Designing a minibinder for ribosomal protein uS10

A methionine projects from a helix of small ribosomal subunit protein uS10 from Caldicellulosiruptor bescii. Together with the loop and strand that follow, it forms much of the site for an 85-residue minibinder. Every complex described here is a predicted structure, and every effect on binding is computed from it rather than measured.

Target sequence: MSKAQRMRIKLKSFDYKLLEQSAKKIVETAKNTGAEVSGPVPLPTDREVITIIRAPHKYKDSREQFEIKTHKRLIDIIKPTQKTVDALMRVELPAGVDIEIKLKEV

Starting binder: ERVRRVRVRFPQFRNVEVVEFEEDGRTRYRATVEIYAADDRLLSRARALAQRVTADGRIAFFKVSRLNERGEPVSRLLAVELLPQ

Predicted structure:
């Protein structure tokens, strides 16, 4: 059993709906084991502009720009137990949702 | 590189092997795992690097990925107890 008092989970996705669904599932899963949960808290959205240059037109070049937003959520699980960790291992995250585990001690 | 003694208390993650190695002066961990469905079918074999290790070095956390039936990547959290040698 870890001595960490907080398990911090960061979720990232291009798809806002999938991100919300995944965050809700993780929070509900942790709460069902009796752990106290803080979040999900939105973090600043990363924005990336991708420029695609189409093959040169006989008379003009053309360009298209696409904006890619990466939405992020942060979830803290306070005093997670082994039961909490075991329950989280049952959660399967859909395509497009990335998970990162960060640990924070008091 | 060395193989660590481990324990995983989730029966759908099986044959977990964790290798400890040094990279850039840091201790790192790599896992291989077989992932099973609730009905005992083998879903995938996966390999991952540990994302975090607890401060006491007792638990390593991995993100393991597999392809679902539609060919889409899905991921799960794997928690591995690192046992004394």
């Amino acid at each position: 059993m870890s001595k960490a008092q907080r398990m911090r989970i960061k979720l990232k996705s291009f798809d806002y709906k999938l991100l919300e669904q995944s965050a809700k599932k993780i929070v509900e899963t942790a709460k069902n084991t009796g752990a106290e949960v803080s979040g999900p808290v939105p973090l600043p959205t990363d924005r990336e502009v991708i420029t695609i240059i189409r093959a040169p037109h006989k008379y003009k070049d053309s360009r298209e720009q696409f904006e890619i937003k990466t939405h992020k959520r942060l979830i803290d699980i306070i005093k997670p137990t082994q039961k909490t960790v075991d329950a989280l291992m049952r959660v399967e995250l859909p395509a497009g949702v990335d998970i990162e585990i960060k640990l924070k001690e008091v | 590189e060395r193989v660590r003694r481990v324990r995983v208390r989730f029966p759908q993650f099986r044959n977990v092997e964790v290798v400890e190695f040094e990279e850039d002066g840091r201790t790192r961990y790599r896992a291989t795992v077989e992932i099973y469905a609730a009905d005992d079918r083998l879903l995938s074999r996966a390999r991952a690097l540990a994302q975090r290790v607890t401060a006491d070095g007792r638990i390593a956390f991995f993100k393991v990925s597999r392809l679902n039936e539609r060919g889409e990547p899905v991921s799960r959290l794997l928690a591995v107890e690192l046992l004394p040698q």

That methionine is Met89, and the binder's Phe10, Phe13 and Ala79 initially gather around it. A binder strand makes backbone hydrogen bonds with the target loop at Leu93 and Ala95, while other binder residues cover the target's Ile99, Ile101 and Leu103. Each candidate is made from the current lead, the best design so far, beginning with the starting binder.

1. With S65R, computed binding goes down. The binder's Ser65 sits on a strand and has no steady contact with the target. The arginine version cannot be placed reliably, so the contacts do not explain the loss. The starting binder remains the current lead.

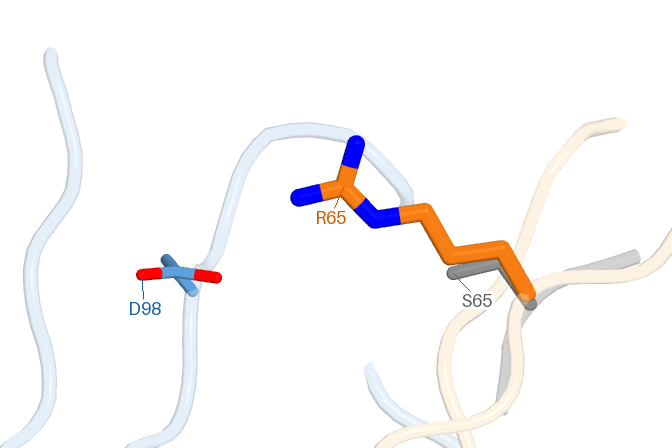
S65R is shown with target Asp98, with the old side chain in gray, the new one in orange and the target in blue. Each close-up shows one of several predicted models, with close polar atoms joined by dashes; the text counts only contacts that most of the models share.

2. With F10A, computed binding goes up sharply. In this binder loop, phenylalanine touches target Met89 and Arg90, whereas alanine keeps only Met89. Binder Gln12 gains a hydrogen bond to the Met89 backbone as binder Arg76 loses one, and binder Arg9 and Arg52 reach target Gln82 and Lys102, respectively. Removing the ring may let the loop settle against the helix. This candidate becomes the current lead.

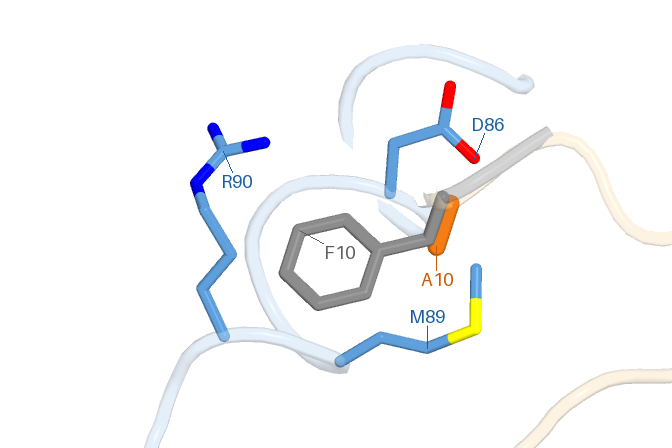
F10A is shown beside target Asp86, Met89 and Arg90.

3. S65R, now alongside Ala10, is predicted to diminish binding greatly. Where serine has no lasting partner, arginine only grazes target Ala95. The site may have little to offer in return for accommodating a long, charged side chain. Ser65 stays.

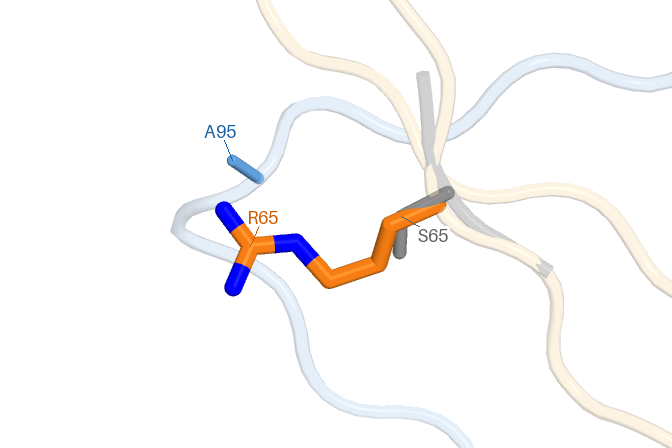
S65R is shown near target Ala95.

4. The candidate combining F13M, T54F and L78Y is a far poorer predicted binder. In the current lead, loop residues Phe13 and Thr54 rest against target Met89 and Leu103, respectively, and strand residue Leu78 brushes Met89. No dependable complex emerges, and the loss cannot be assigned to any one substitution. None is kept.

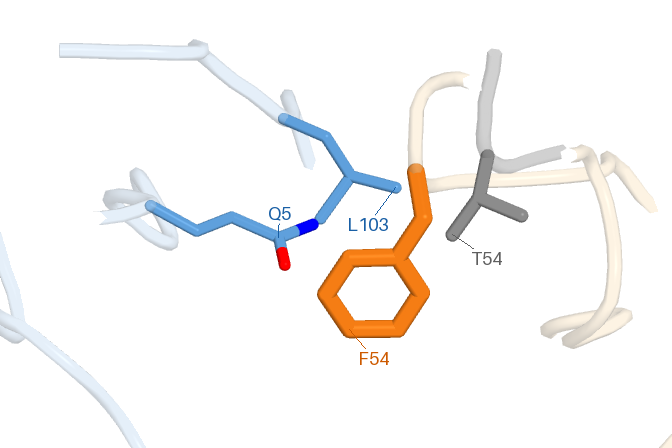
T54F is laid onto the earlier design's pose beside target Gln5 and Leu103.

5. S75T is computed to be unfavorable. Serine and threonine at this binder strand position make the same backbone hydrogen bond with target Leu93. Threonine adds a methyl group, but the contacts do not reveal why that should hurt. Serine is retained.

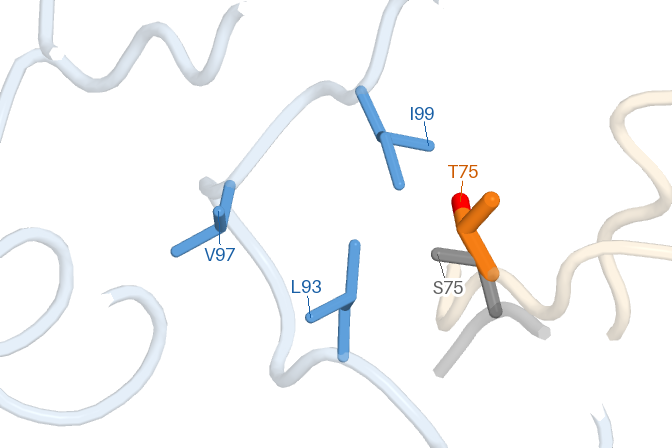
S75T appears with target Leu93, Val97 and Ile99.

6. L78E sends computed binding steeply down. Binder Leu78 makes only glancing contact with target Met89, and the glutamate version has no reliable placement. A charge may be poorly tolerated here, either at the interface or within the binder's own fold. The current lead stands.

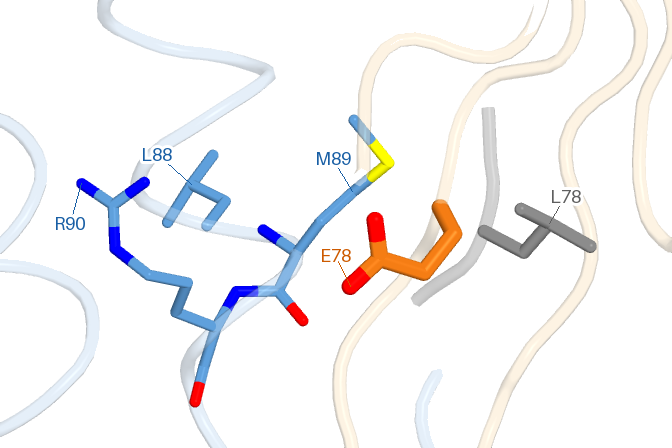
L78E is overlaid on the earlier pose with target Leu88, Met89 and Arg90.

7. R76E gives a much poorer predicted binder. Arg76, on the binder strand that follows the target loop, lies against target Glu92 and forms a salt bridge with it. Glutamate would put like charges together, a plausible cause of the loss, though the new complex is too uncertain to confirm it. Arg76 stays.

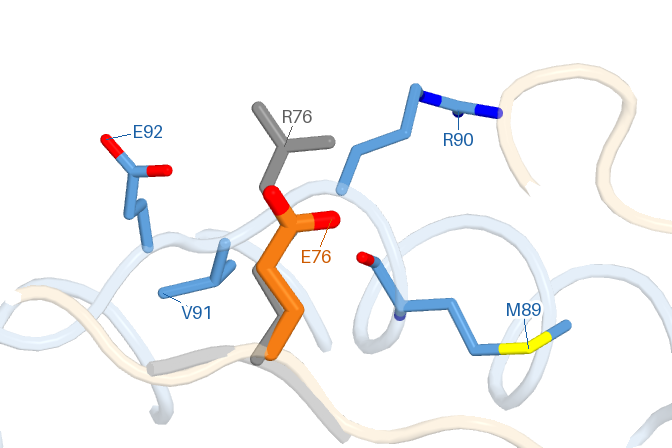
R76E is superimposed on the earlier pose beside target Met89 through Glu92.

8. Together, V53L, K63T and L77V are computed to be strongly unfavorable. All lie on binder strands: Val53 skims target Leu103, Lys63 pairs with target Asp98 and touches Ile99, and Leu77 meets target Ile101. Threonine would give up the salt bridge, and valine would have less reach than Leu77. Without a trustworthy structure or separate tests, both explanations remain guesses. The set is dropped.

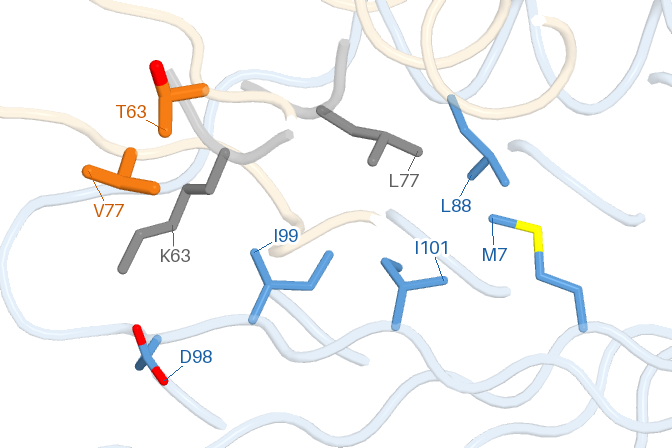
L77V and K63T are laid onto the earlier pose near target Asp98, Ile99 and Ile101.

9. Combining R66K, S75W and L77F is predicted to diminish binding severely. In the current lead, Arg66 forms a salt bridge with target Glu92, Ser75 bonds to the backbone of target Leu93, and Leu77 contacts target Ile101. Lysine preserves the charge, while the aromatic rings add bulk to one strand. The candidate's placement is uncertain, leaving the cause unresolved, and it is set aside.

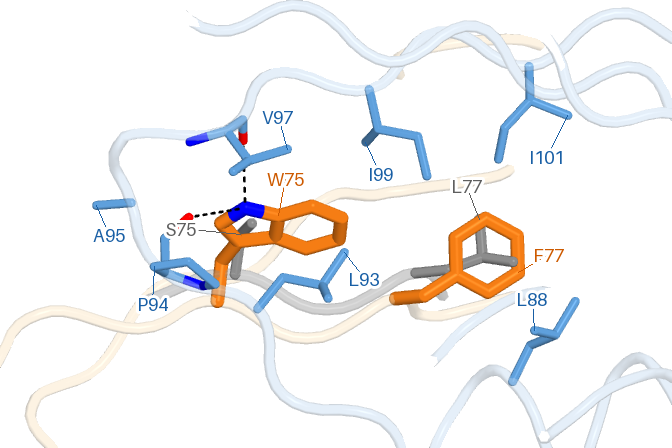
S75W and L77F are shown with target residues including Leu88, Leu93, Ile99 and Ile101.

10. Combining Q12D, Q51L and R52A is predicted to boost binding greatly. In the binder loop, Asp12 gives up glutamine's hydrogen bond to target Met89. On a binder strand, Leu51 trades hydrogen bonds to the backbone of target Ile99 and Ile101 for light contact with them. Ala52 nestles against target Ile101 and Leu103, replacing arginine's salt bridge to Glu100, hydrogen bond to Ile101 and contact with Lys102. Elsewhere, binder Arg9 gains a salt bridge to target Asp86, and binder Arg76 regains its Met89 hydrogen bond but loses its Glu92 salt bridge. Binder Phe61 and Val74 release target Ile101 and Glu92, respectively. A snugger nonpolar fit may outweigh the lost bonds, though no single substitution can take the credit. All three enter the current lead.

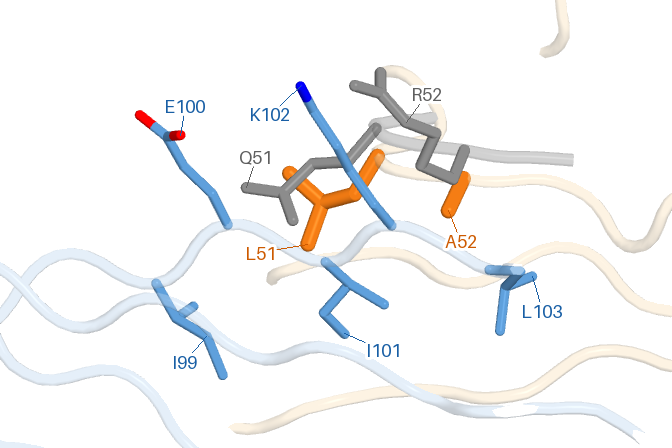
R52A and Q51L are shown along target Ile99 through Leu103.

11. With R9I, R76V and L77F, computed binding falls a long way. Isoleucine cannot reproduce binder Arg9's salt bridge to target Asp86, and valine lacks the reach and polar tip of binder Arg76, which engages target Met89 and Glu92. Phenylalanine also enlarges the residue facing target Ile101. Any of these could matter, but no convincing complex is available to say which. The current lead is unchanged.

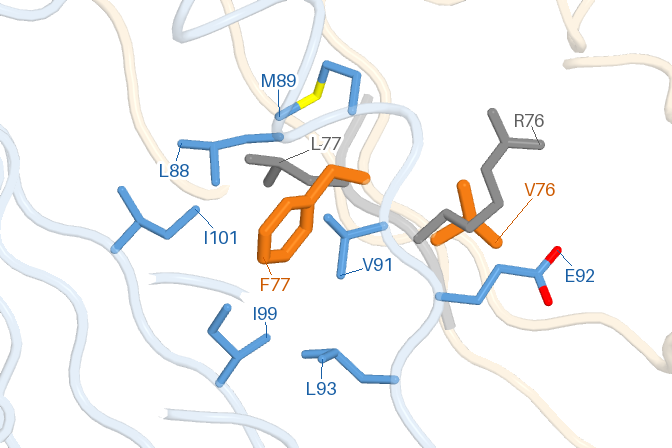
L77F and R76V appear with target residues including Met89, Glu92 and Ile101.

12. S75T, made on the newer lead, leaves computed binding about the same. The backbone hydrogen bond to target Leu93 again survives. Threonine's earlier penalty therefore seems to depend on the surrounding design, and with no clear gain, Ser75 stays.

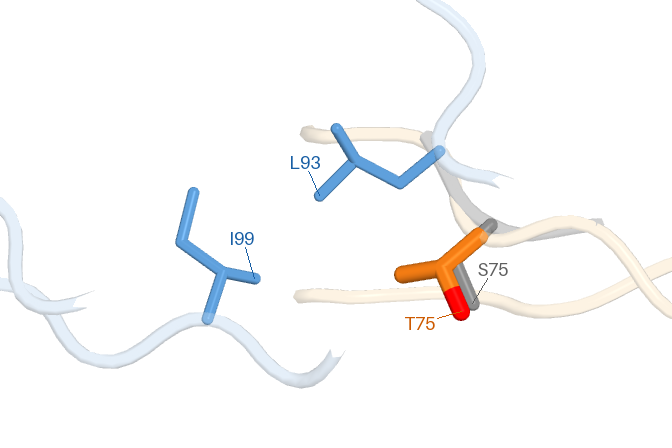
S75T is shown beside target Leu93 and Ile99.

13. A52L is computed to be highly unfavorable. Leucine keeps alanine's contacts with target Ile101 and Leu103 and adds Lys102, but binder Ala55 loses touch with target Glu105, and binder Phe61 with Leu103. The larger side chain may prop the surfaces apart, gaining a local contact at its neighbors' expense. Alanine is retained.

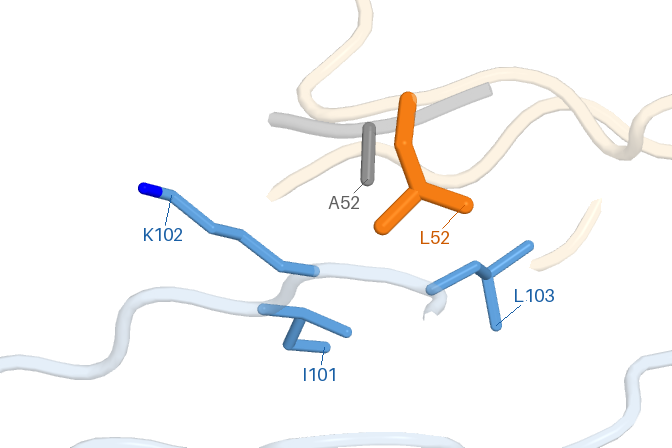
A52L is shown with target Ile101, Lys102 and Leu103.

14. R66G yields a better predicted binder. This binder strand position loses its salt bridge to target Glu92, and glycine makes no steady contact. However, Glu92 now has a hydrogen bond from binder Asn68, a salt bridge with binder Arg70 and contact with binder Val74, while binder Ala55 leaves target Glu105. Removing the arginine may give its neighbors room to engage the glutamate. This candidate becomes the current lead.

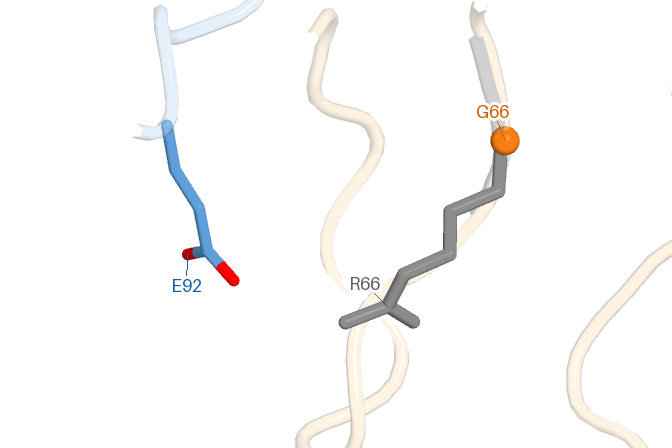
R66G is shown near target Glu92.

15. F13E, A52Y and L77R together drive computed binding far down. Binder Phe13 lightly touches target Met89, while binder Ala52 and Leu77 both meet target Ile101. The candidate brings charges to nonpolar surfaces and a large ring to a position where leucine already fares badly. These are likely liabilities, although their effects are not separated and no reliable complex results. None is carried forward.

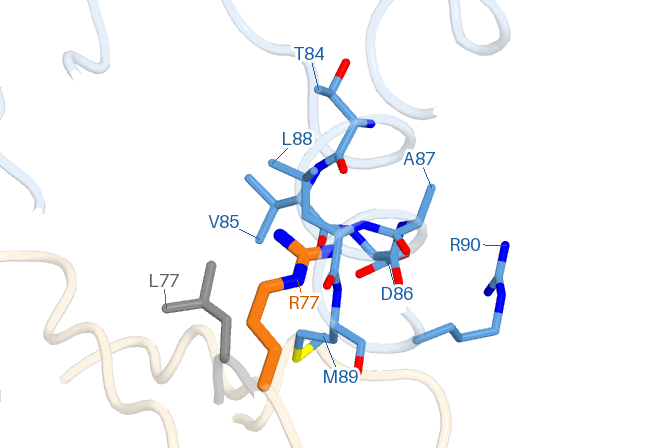
L77R is overlaid on the earlier pose beside target Thr84 through Arg90.

16. V53I, P73H and S75W leave predicted binding essentially level. Binder Ile53 skims target Leu103 just as valine does. His73 keeps the backbone hydrogen bond with target Ala95 but loses proline's close fit against it. Trp75 preserves the backbone bond to target Leu93, lies against Leu93, Val97 and Ile99, and hydrogen bonds to the backbone of Pro94 and Val97. Gains and losses may cancel, and the current lead stays.

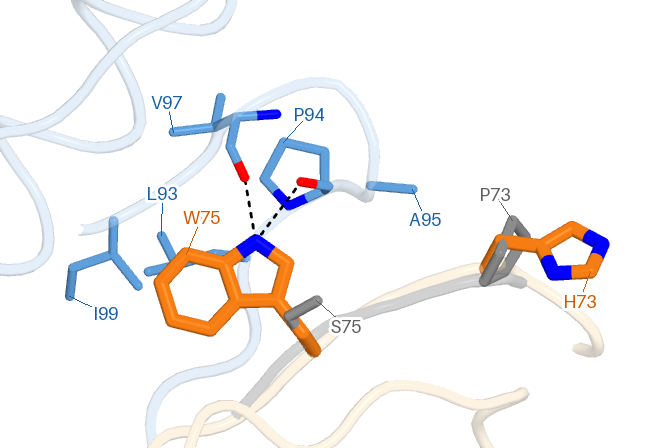
S75W and P73H are shown with target Leu93, Pro94, Ala95, Val97 and Ile99.

The best design overall is candidate 14, which carries F10A, Q12D, Q51L, R52A and R66G. It is a far better predicted binder than the start, and its interface is modelled with confidence.

Final binder: ERVRRVRVRAPDFRNVEVVEFEEDGRTRYRATVEIYAADDRLLSRARALALAVTADGRIAFFKVSGLNERGEPVSRLLAVELLPQ

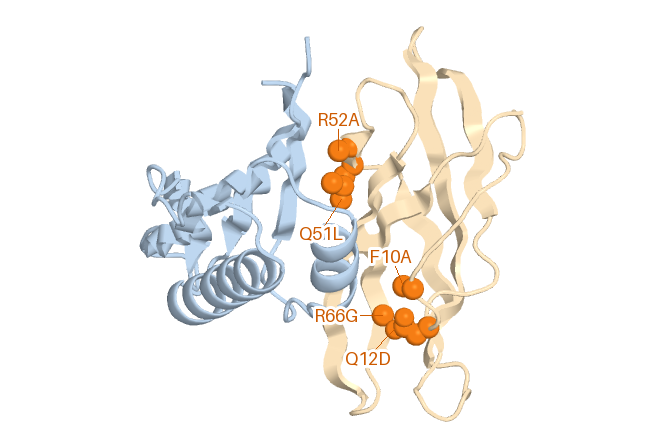
The final complex shows the target in pale blue and the binder in pale orange, with side chains that differ from the start as orange spheres.

At the target helix, the predictions favor alanine over phenylalanine at binder position 10, joining Ala79 against target Met89, with binder Arg9 pairing with Asp86. Along the target loop, binder positions 73 and 75 supply backbone hydrogen bonds that can survive a change of side chain. Target Glu92 is best served by binder Asn68, Arg70, Val74 and Arg76, with glycine at position 66.

Over target Ile101 and Leu103, the favored surface is largely nonpolar: Leu51, a small Ala52, Thr54, Phe61 and Leu77, with binder Lys63 offering a positive charge to target Asp98. The predictions argue against bulk at binder positions 10 and 52, arginine at 65, and glutamate at 76 or 78. Keeping Leu77 also looks prudent, although its replacements appear only alongside other substitutions.